Designing a minibinder for an Enterococcus post-transcriptional regulator

The binder covers a patch of this Enterococcus post-transcriptional regulator where tryptophans and a tyrosine cluster near the start of the chain, bordered by positively charged lysines and an arginine. All structures and binding outcomes here are computed predictions, not laboratory measurements.

Target sequence: MKWWEKWYFGKSLRQKLSEFHGAGYEHVTIAELWEYCQWLWSKKKVQKKSEQRQLLQQVTPYDFFDYQQIQIRTHQESLQEMEDFSDLF

Starting binder, 77 residues: MSQKEIAKLALKFILRIAKYARRNLSDEDDVFAYFDEKYEELLRFFDEQGASKEVRREELRIFLNALKAVVDEIENN

This is the structural model for those sequences.
């Protein structure tokens, strides 16, 4: 996450994360939400930062959870340590 | 170079970047790309001159605030 991304998207990310936590998804982290957003923007080919921020505001738990289920399944099937977000250097 | 001189040059650099962006850039994406490029230049300057942690922290805070001001101006018309 670039230094200006933390500022530009930060309020929207925290607001969306709070919405997820309020809906019962309390274990969702900023890192997980950010990863999903980057994937979503790439998939929908949204390049403009202002449009990316607007799309972030429309993110739903259904689509995020579906994405996370795919990630969880892939992690479980690999049998290797998929330490993409908790890797120790 | 002294830490005071490093800070003074960094500030001049930051002000020039903000002035250029206000005058020449009207799209937020162009502002982000320009500041991102200049961010790397500023970091290299700090490394080359041996800027202290305190100088880096303060001047980068000023740099970020300059970016915020330019972006806010674009968003507020």
């Amino acid at each position: 996450m670039k230094w200006w991304e933390k500022w530009y998207f930060g309020k929207s990310l925290r607001q969306k994360l709070s919405e997820f936590h309020g809906a019962g998804y309390e274990h969702v982290t900023i890192a997980e939400l950010w990863e999903y957003c980057q994937w979503l923007w790439s998939k929908k080919k949204v390049q403009k930062k202002s449009e990316q921020r607007q799309l972030l505001q429309q993110v739903t738990p259904y689509d995020f959870f579906d994405y996370q289920q795919i990630q969880i399944r892939t992690h479980q099937e690999s049998l290797q340590e998929m330490e993409d977000f908790s890797d120790l250097f | 170079m002294s830490q005071k001189e490093i800070a003074k040059l960094a500030l001049k650099f930051i002000l020039r970047i903000a002035k250029y962006a206000r005058r020449n850039l009207s799209d937020e994406d162009d502002v982000f790309a320009y500041f991102d490029e200049k961010y790397e230049e500023l970091l290299r300057f700090f490394d080359e001159q041996g800027a202290s942690k305190e100088v880096r922290r303060e001047e980068l805070r000023i740099f970020l605030n300059a970016l915020k001001a330019v972006v806010d101006e674009i968003e507020n018309n």

The binder's second and third helices lie against the target's aromatic W3, W4, W7 and Y8, while its acidic side chains pair with target K2, K48 and R53. Each step makes swaps in the working design, meaning the best binder so far.

Binder D36 pairs with target K2, hydrogen-bonds to W3 and touches W4, while binder E75 pairs with target R53. Do D36Q and E75Y disrupt association? Yes, association is predicted to suffer, and the starting design stays. The variant has no reliable placement, perhaps because both swaps remove charges that complement the target.

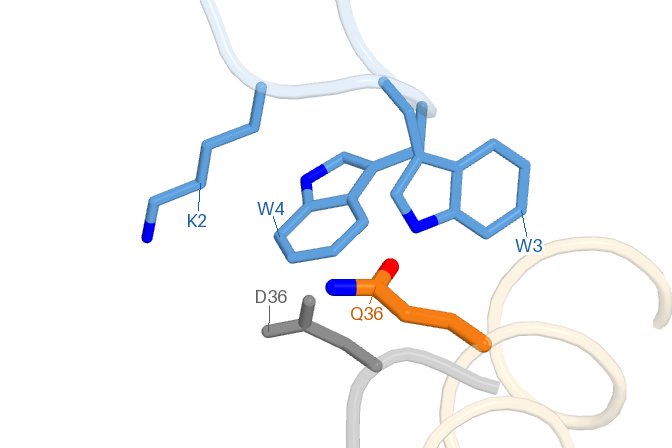
D36Q beside target K2, W3 and W4, with the old side chain gray, the new one orange and target residues blue. Throughout, dashed lines are the polar contacts of just the one model drawn; the discussion ignores those that don't recur across predictions.

Binder E28 hydrogen-bonds to target Y8, while binder A18 and E59 make no lasting contact. Which way does binding move with A18G, E28V and E59L? Upward: predicted binding improves, and all three swaps enter the working design. V28 rests against target Y8, as binder V71 and E75 now do. Better burial of that ring may explain the gain, though no swap can be credited alone.

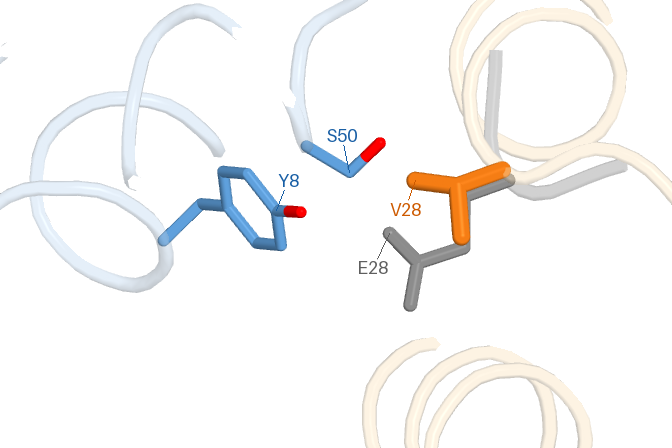
E28V with target Y8 and S50.

Binder Y39 and F63 lie against target W3, and binder K68 against target W7. Is binding stronger or weaker with Y39V, F63H and K68V? Much weaker, by prediction, so the swaps are dropped. No dependable complex emerges. Shorter or more polar side chains may leave the tryptophans poorly covered.

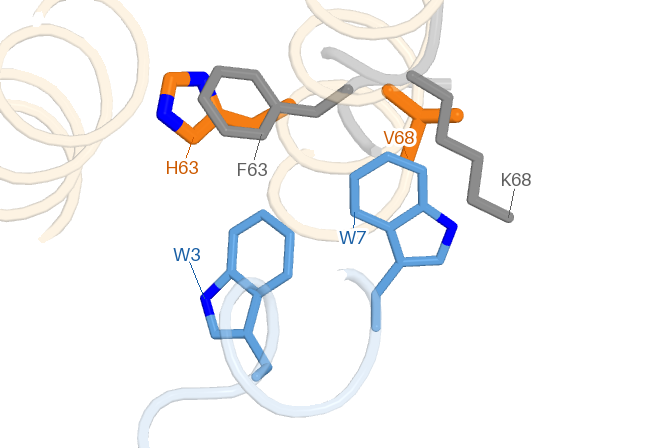
K68V and F63H with target W3 and W7.

Binder D29 touches target K48 and holds K49 by a salt bridge and a backbone hydrogen bond. Binder F32 meets target W4, W7, Y8 and K49, and binder L64 meets target W3. Do D29N, F32L and L64E disrupt association? Yes, modelled association weakens, and the working design stands. N29 bonds to the target backbone at Q47 and K49 without a salt bridge, L32 misses target W7 and Y8, and E64 still touches target W3. The lost charge pair and aromatic contacts are plausible causes.

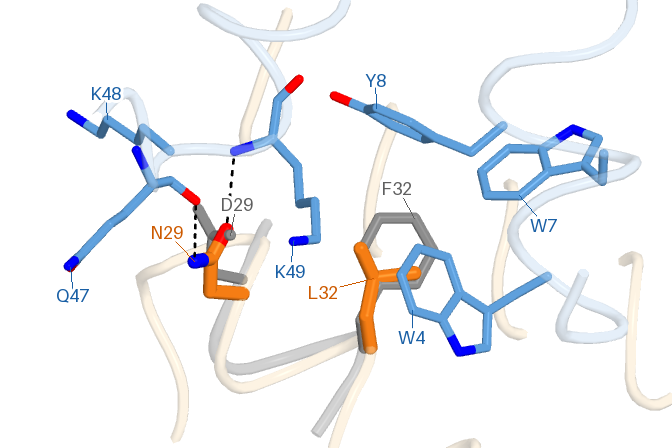
F32L and D29N with target W4, W7, Y8, Q47, K48 and K49.

On the binder's third helix, L64 touches target W3, and V71 touches target W7 and Y8. In which direction do L64F and V71G shift binding? Sharply downward in the prediction, and neither is kept. The bound arrangement is uncertain. Glycine removes a nonpolar side chain and can loosen a helix, while phenylalanine may crowd the interface.

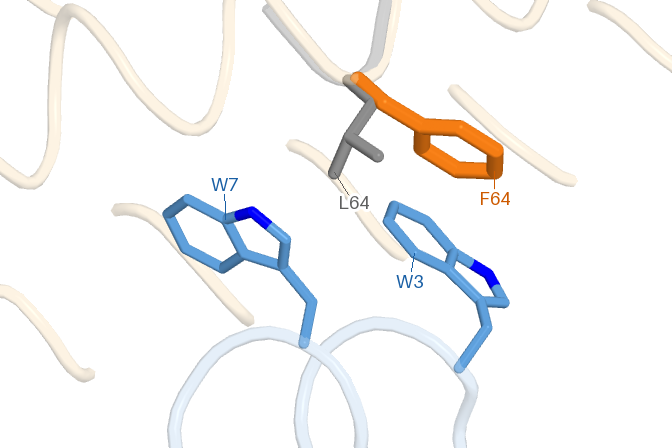
L64F with target W3 and W7.

Binder F63 rests on target W3, while Y20, on the binder's first helix, has no regular target partner. Stronger or weaker with Y20F and F63L? Stronger, as computed, and both carry forward. L63 still meets target W3, and target W4 gains a hydrogen bond from binder D36 and contact with binder L64. The smaller leucine may let its neighbors settle closer, though Y20F could contribute.

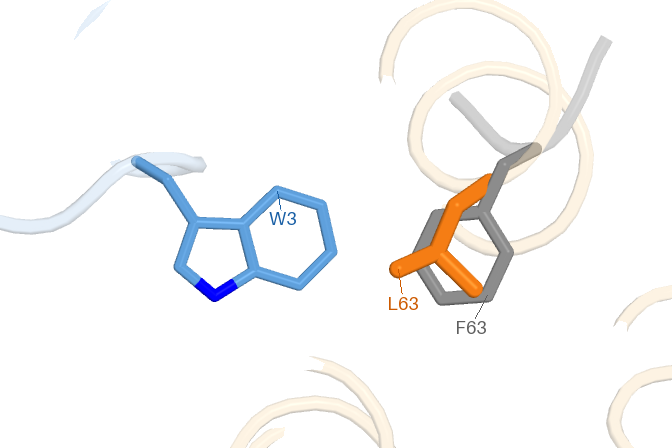
F63L with target W3.

Binder L67 sits against target W3 and W4, and binder K68 against target W7. Do L67F and K68T disturb association? Yes, predicted association declines, and the step is discarded. F67 meets target W4 and W7, and T68 stays on target W7. Some contacts form elsewhere, but binder F32 leaves target W7, and target W3 loses its contact with binder F35 and hydrogen bond with binder D36. The larger ring may shift the whole fit.

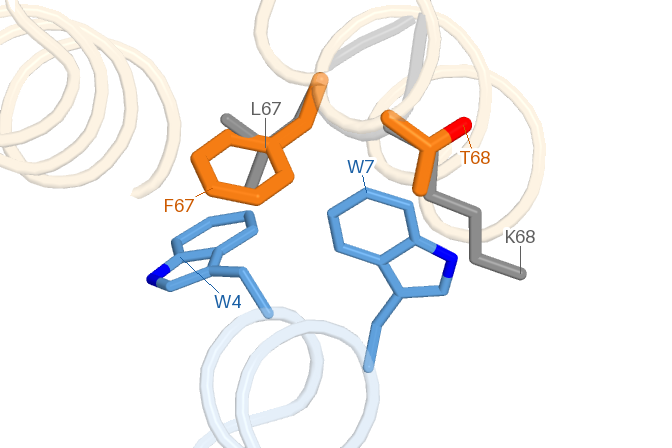
L67F and K68T with target W4 and W7, the old binder laid onto the new pose.

Binder L64 contacts target W3 and W4, while binder K68 and V71 share target W7, with V71 also reaching target Y8. Where do L64F, K68R and V71M take binding? Far downward, by prediction, leaving the working design unchanged. The variant cannot be placed with confidence. Every replacement is larger, so crowding is a reasonable guess.

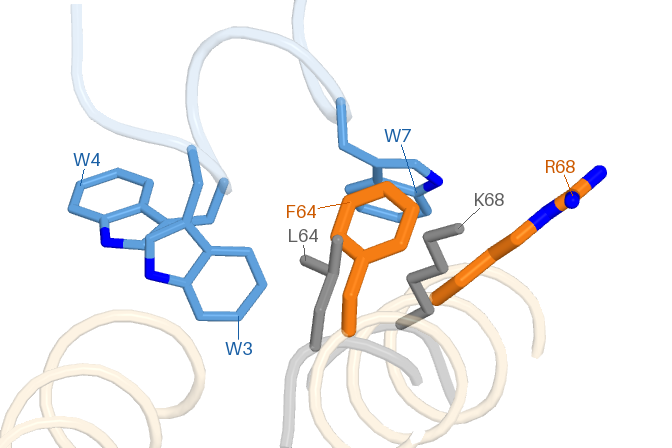
L64F and K68R with target W3, W4 and W7.

Binder F35 touches target W3, binder L64 touches target W3 and W4, and binder R16 has no stable contact. Do R16K, F35Y and L64A make binding stronger or weaker? Weaker in the model, so none is retained. Y35 keeps target W3, but A64 only grazes it, and binder D36 loses its hydrogen bond to target W4. Alanine is probably too short to fill this space.

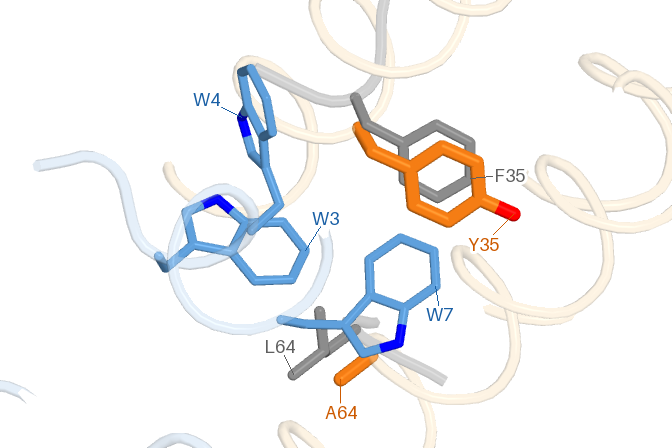
L64A and F35Y with target W3, W4 and W7.

Binder D29 engages target K48 and K49, binder F32 nestles among target W4, W7, Y8 and K49, and binder E75 holds target Y8 and R53. Do D29Q, F32W and E75Y disrupt association? Yes, severely, according to the prediction, and they are set aside. No trustworthy binding mode appears. The lost negative charges, the bulkier ring or both could be responsible.

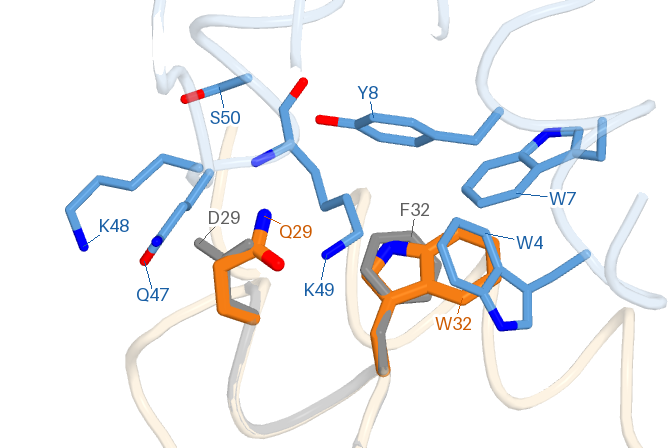
F32W and D29Q with target W4, W7, Y8, Q47, K48, K49 and S50, the variant laid onto the earlier design's pose.

Binder L67 covers target W3 and W4, next to binder K68 on target W7. Which way does binding go with L67Y and K68R? Steeply downward, as modelled, and the working design holds. With the placement unresolved, one can only suspect that tyrosine's bulk and hydroxyl fit poorly where leucine sat.

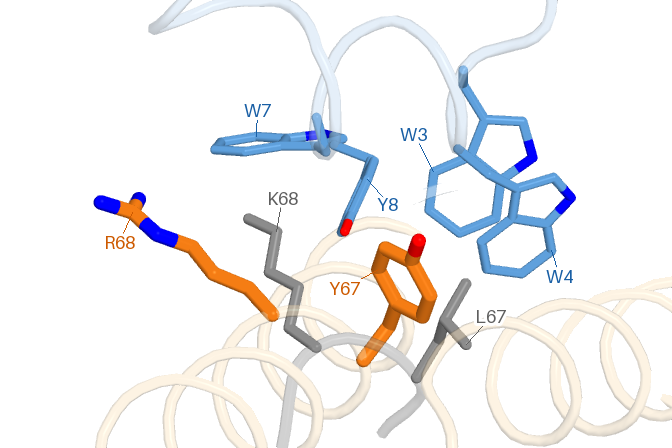
L67Y and K68R with target W3, W4, W7 and Y8.

D27, in a binder loop, pairs with target K48, while binder L64 and K68 together cover target W3, W4 and W7. Stronger or weaker with D27Q, L64I and K68Y? Predicted binding is much weaker, and the swaps are left behind. The new contacts are uncertain, but losing a charge while reshaping the surface facing the tryptophans may spoil the match.

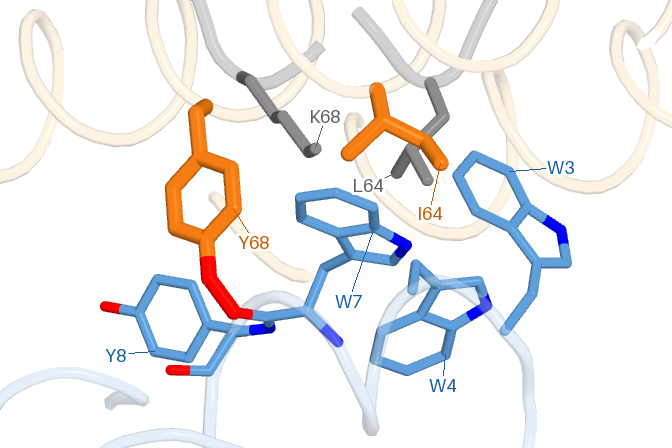
L64I and K68Y with target W3, W4, W7 and Y8.

Binder L63 lies on target W3, and binder D72 just brushes target W7. Do L63F and D72R impair association? Yes, computed association falls, and neither stays. F63 and R72 make much the same contacts as before, but target W4 loses its hydrogen bond with binder D36 and contact with binder L64. This reverses the gains that accompanied F63L, suggesting that leucine fits better here.

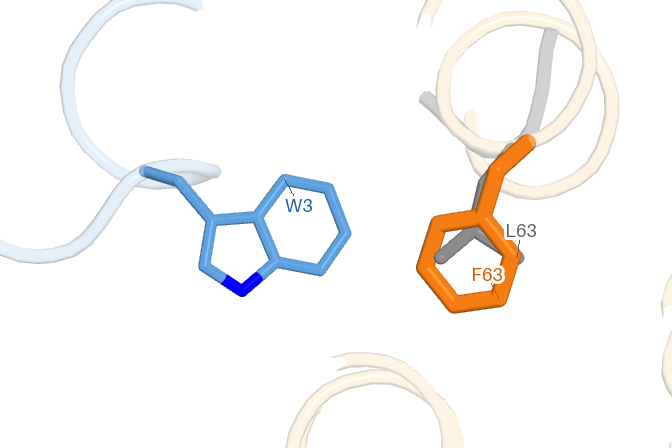
L63F with target W3.

Binder Y39 leans on target W3, binder D72 skims target W7, and binder R16 lacks a steady partner. In which direction do R16E, Y39R and D72I move binding? Upward: predicted binding improves, and all three join the working design. R39 maintains contact with target W3, and I72 now sits properly against target W7. Isoleucine's hydrocarbon plausibly suits that ring better than a carboxylate does, although the step does not isolate it.

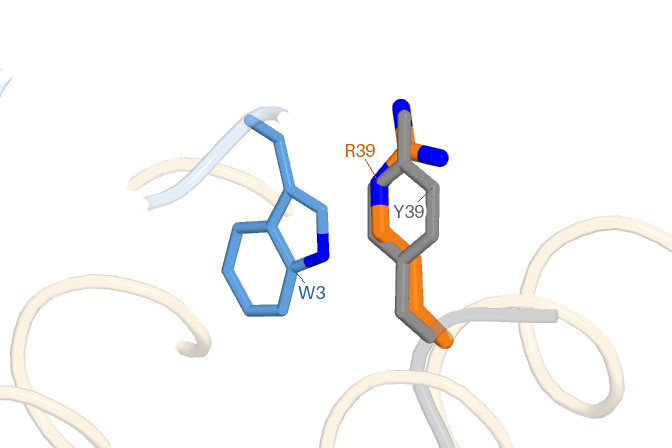
Y39R with target W3.

Binder D29 touches target K48 and holds K49 by both charge and backbone, while binder F35 meets target W3. Is binding stronger or weaker with D29N and F35Y? Far weaker, by prediction, so both are dropped. Y35 stays on target W3, and N29 hydrogen-bonds to target Q47 and K49 but forms no salt bridge. Binder L64 also loses target W4, and binder I72 loses target W7. The missing charge may unsettle the fit, though the added hydroxyl could share the blame.

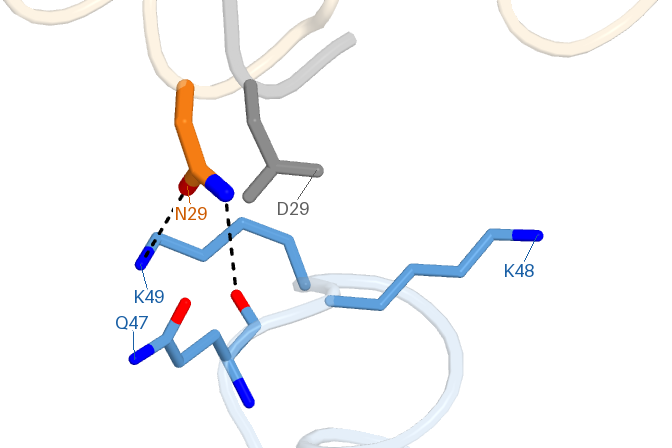
D29N with target Q47, K48 and K49.

Binder L67 contacts target W3 and W4, and binder K68 lies along target W7. Do L67I and K68Y disrupt association? Yes, the predicted loss is large, and the working design is kept. No well-defined complex is available to explain it, though isoleucine's branching near the backbone or tyrosine's rigid ring may fit badly.

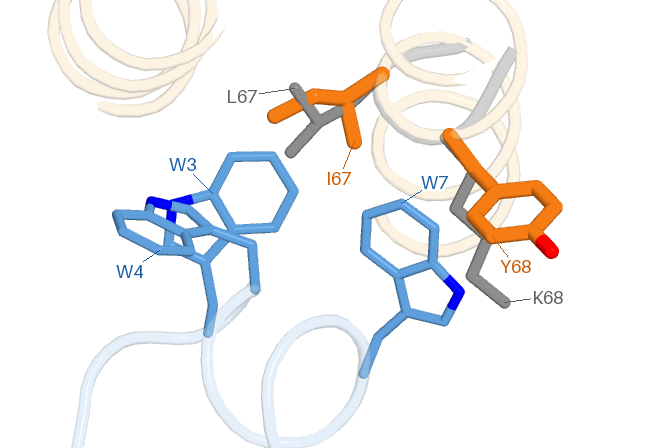
K68Y and L67I with target W3, W4 and W7, the variant laid onto the earlier design's pose.

The best design overall carries R16E, A18G, Y20F, E28V, Y39R, E59L, F63L and D72I. It is predicted to bind far better than the start, with a confidently modelled interface.

Final sequence: MSQKEIAKLALKFILEIGKFARRNLSDVDDVFAYFDEKREELLRFFDEQGASKEVRRELLRILLNALKAVVIEIENN

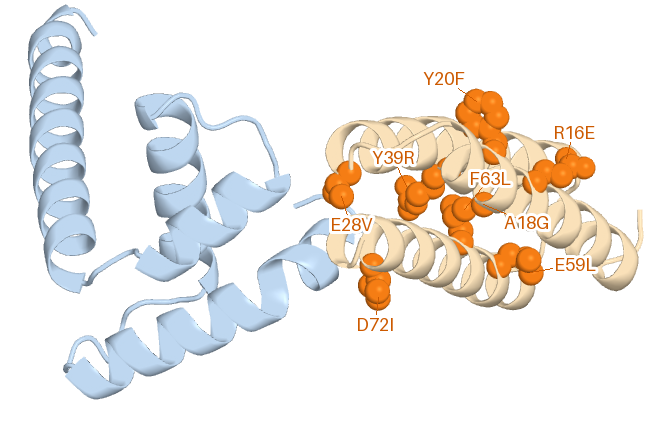
The whole final complex, with the target pale blue, the binder pale orange and side chains that differ from the start as orange spheres.

What does this target want from a binder? The predictions favor a closely fitted, largely nonpolar cover for its aromatic cluster. On the binder's second helix, F32 spans target W4, W7 and Y8, while binder F35 and the long side chain of R39 meet target W3. On its third helix, they favor leucines at 63, 64 and 67, lysine at 68, and the aliphatic V71 and I72.

Around that core, the predictions favor acids: binder D27, D29, D36 and E75 pair with target K48, K49, K2 and R53, respectively. They argue against neutralizing these acids, resizing binder F32 or V71, shrinking L64, or placing aromatic rings at binder positions 64, 67 or 68. Because the swaps always come in groups, each preference is an inference from combinations.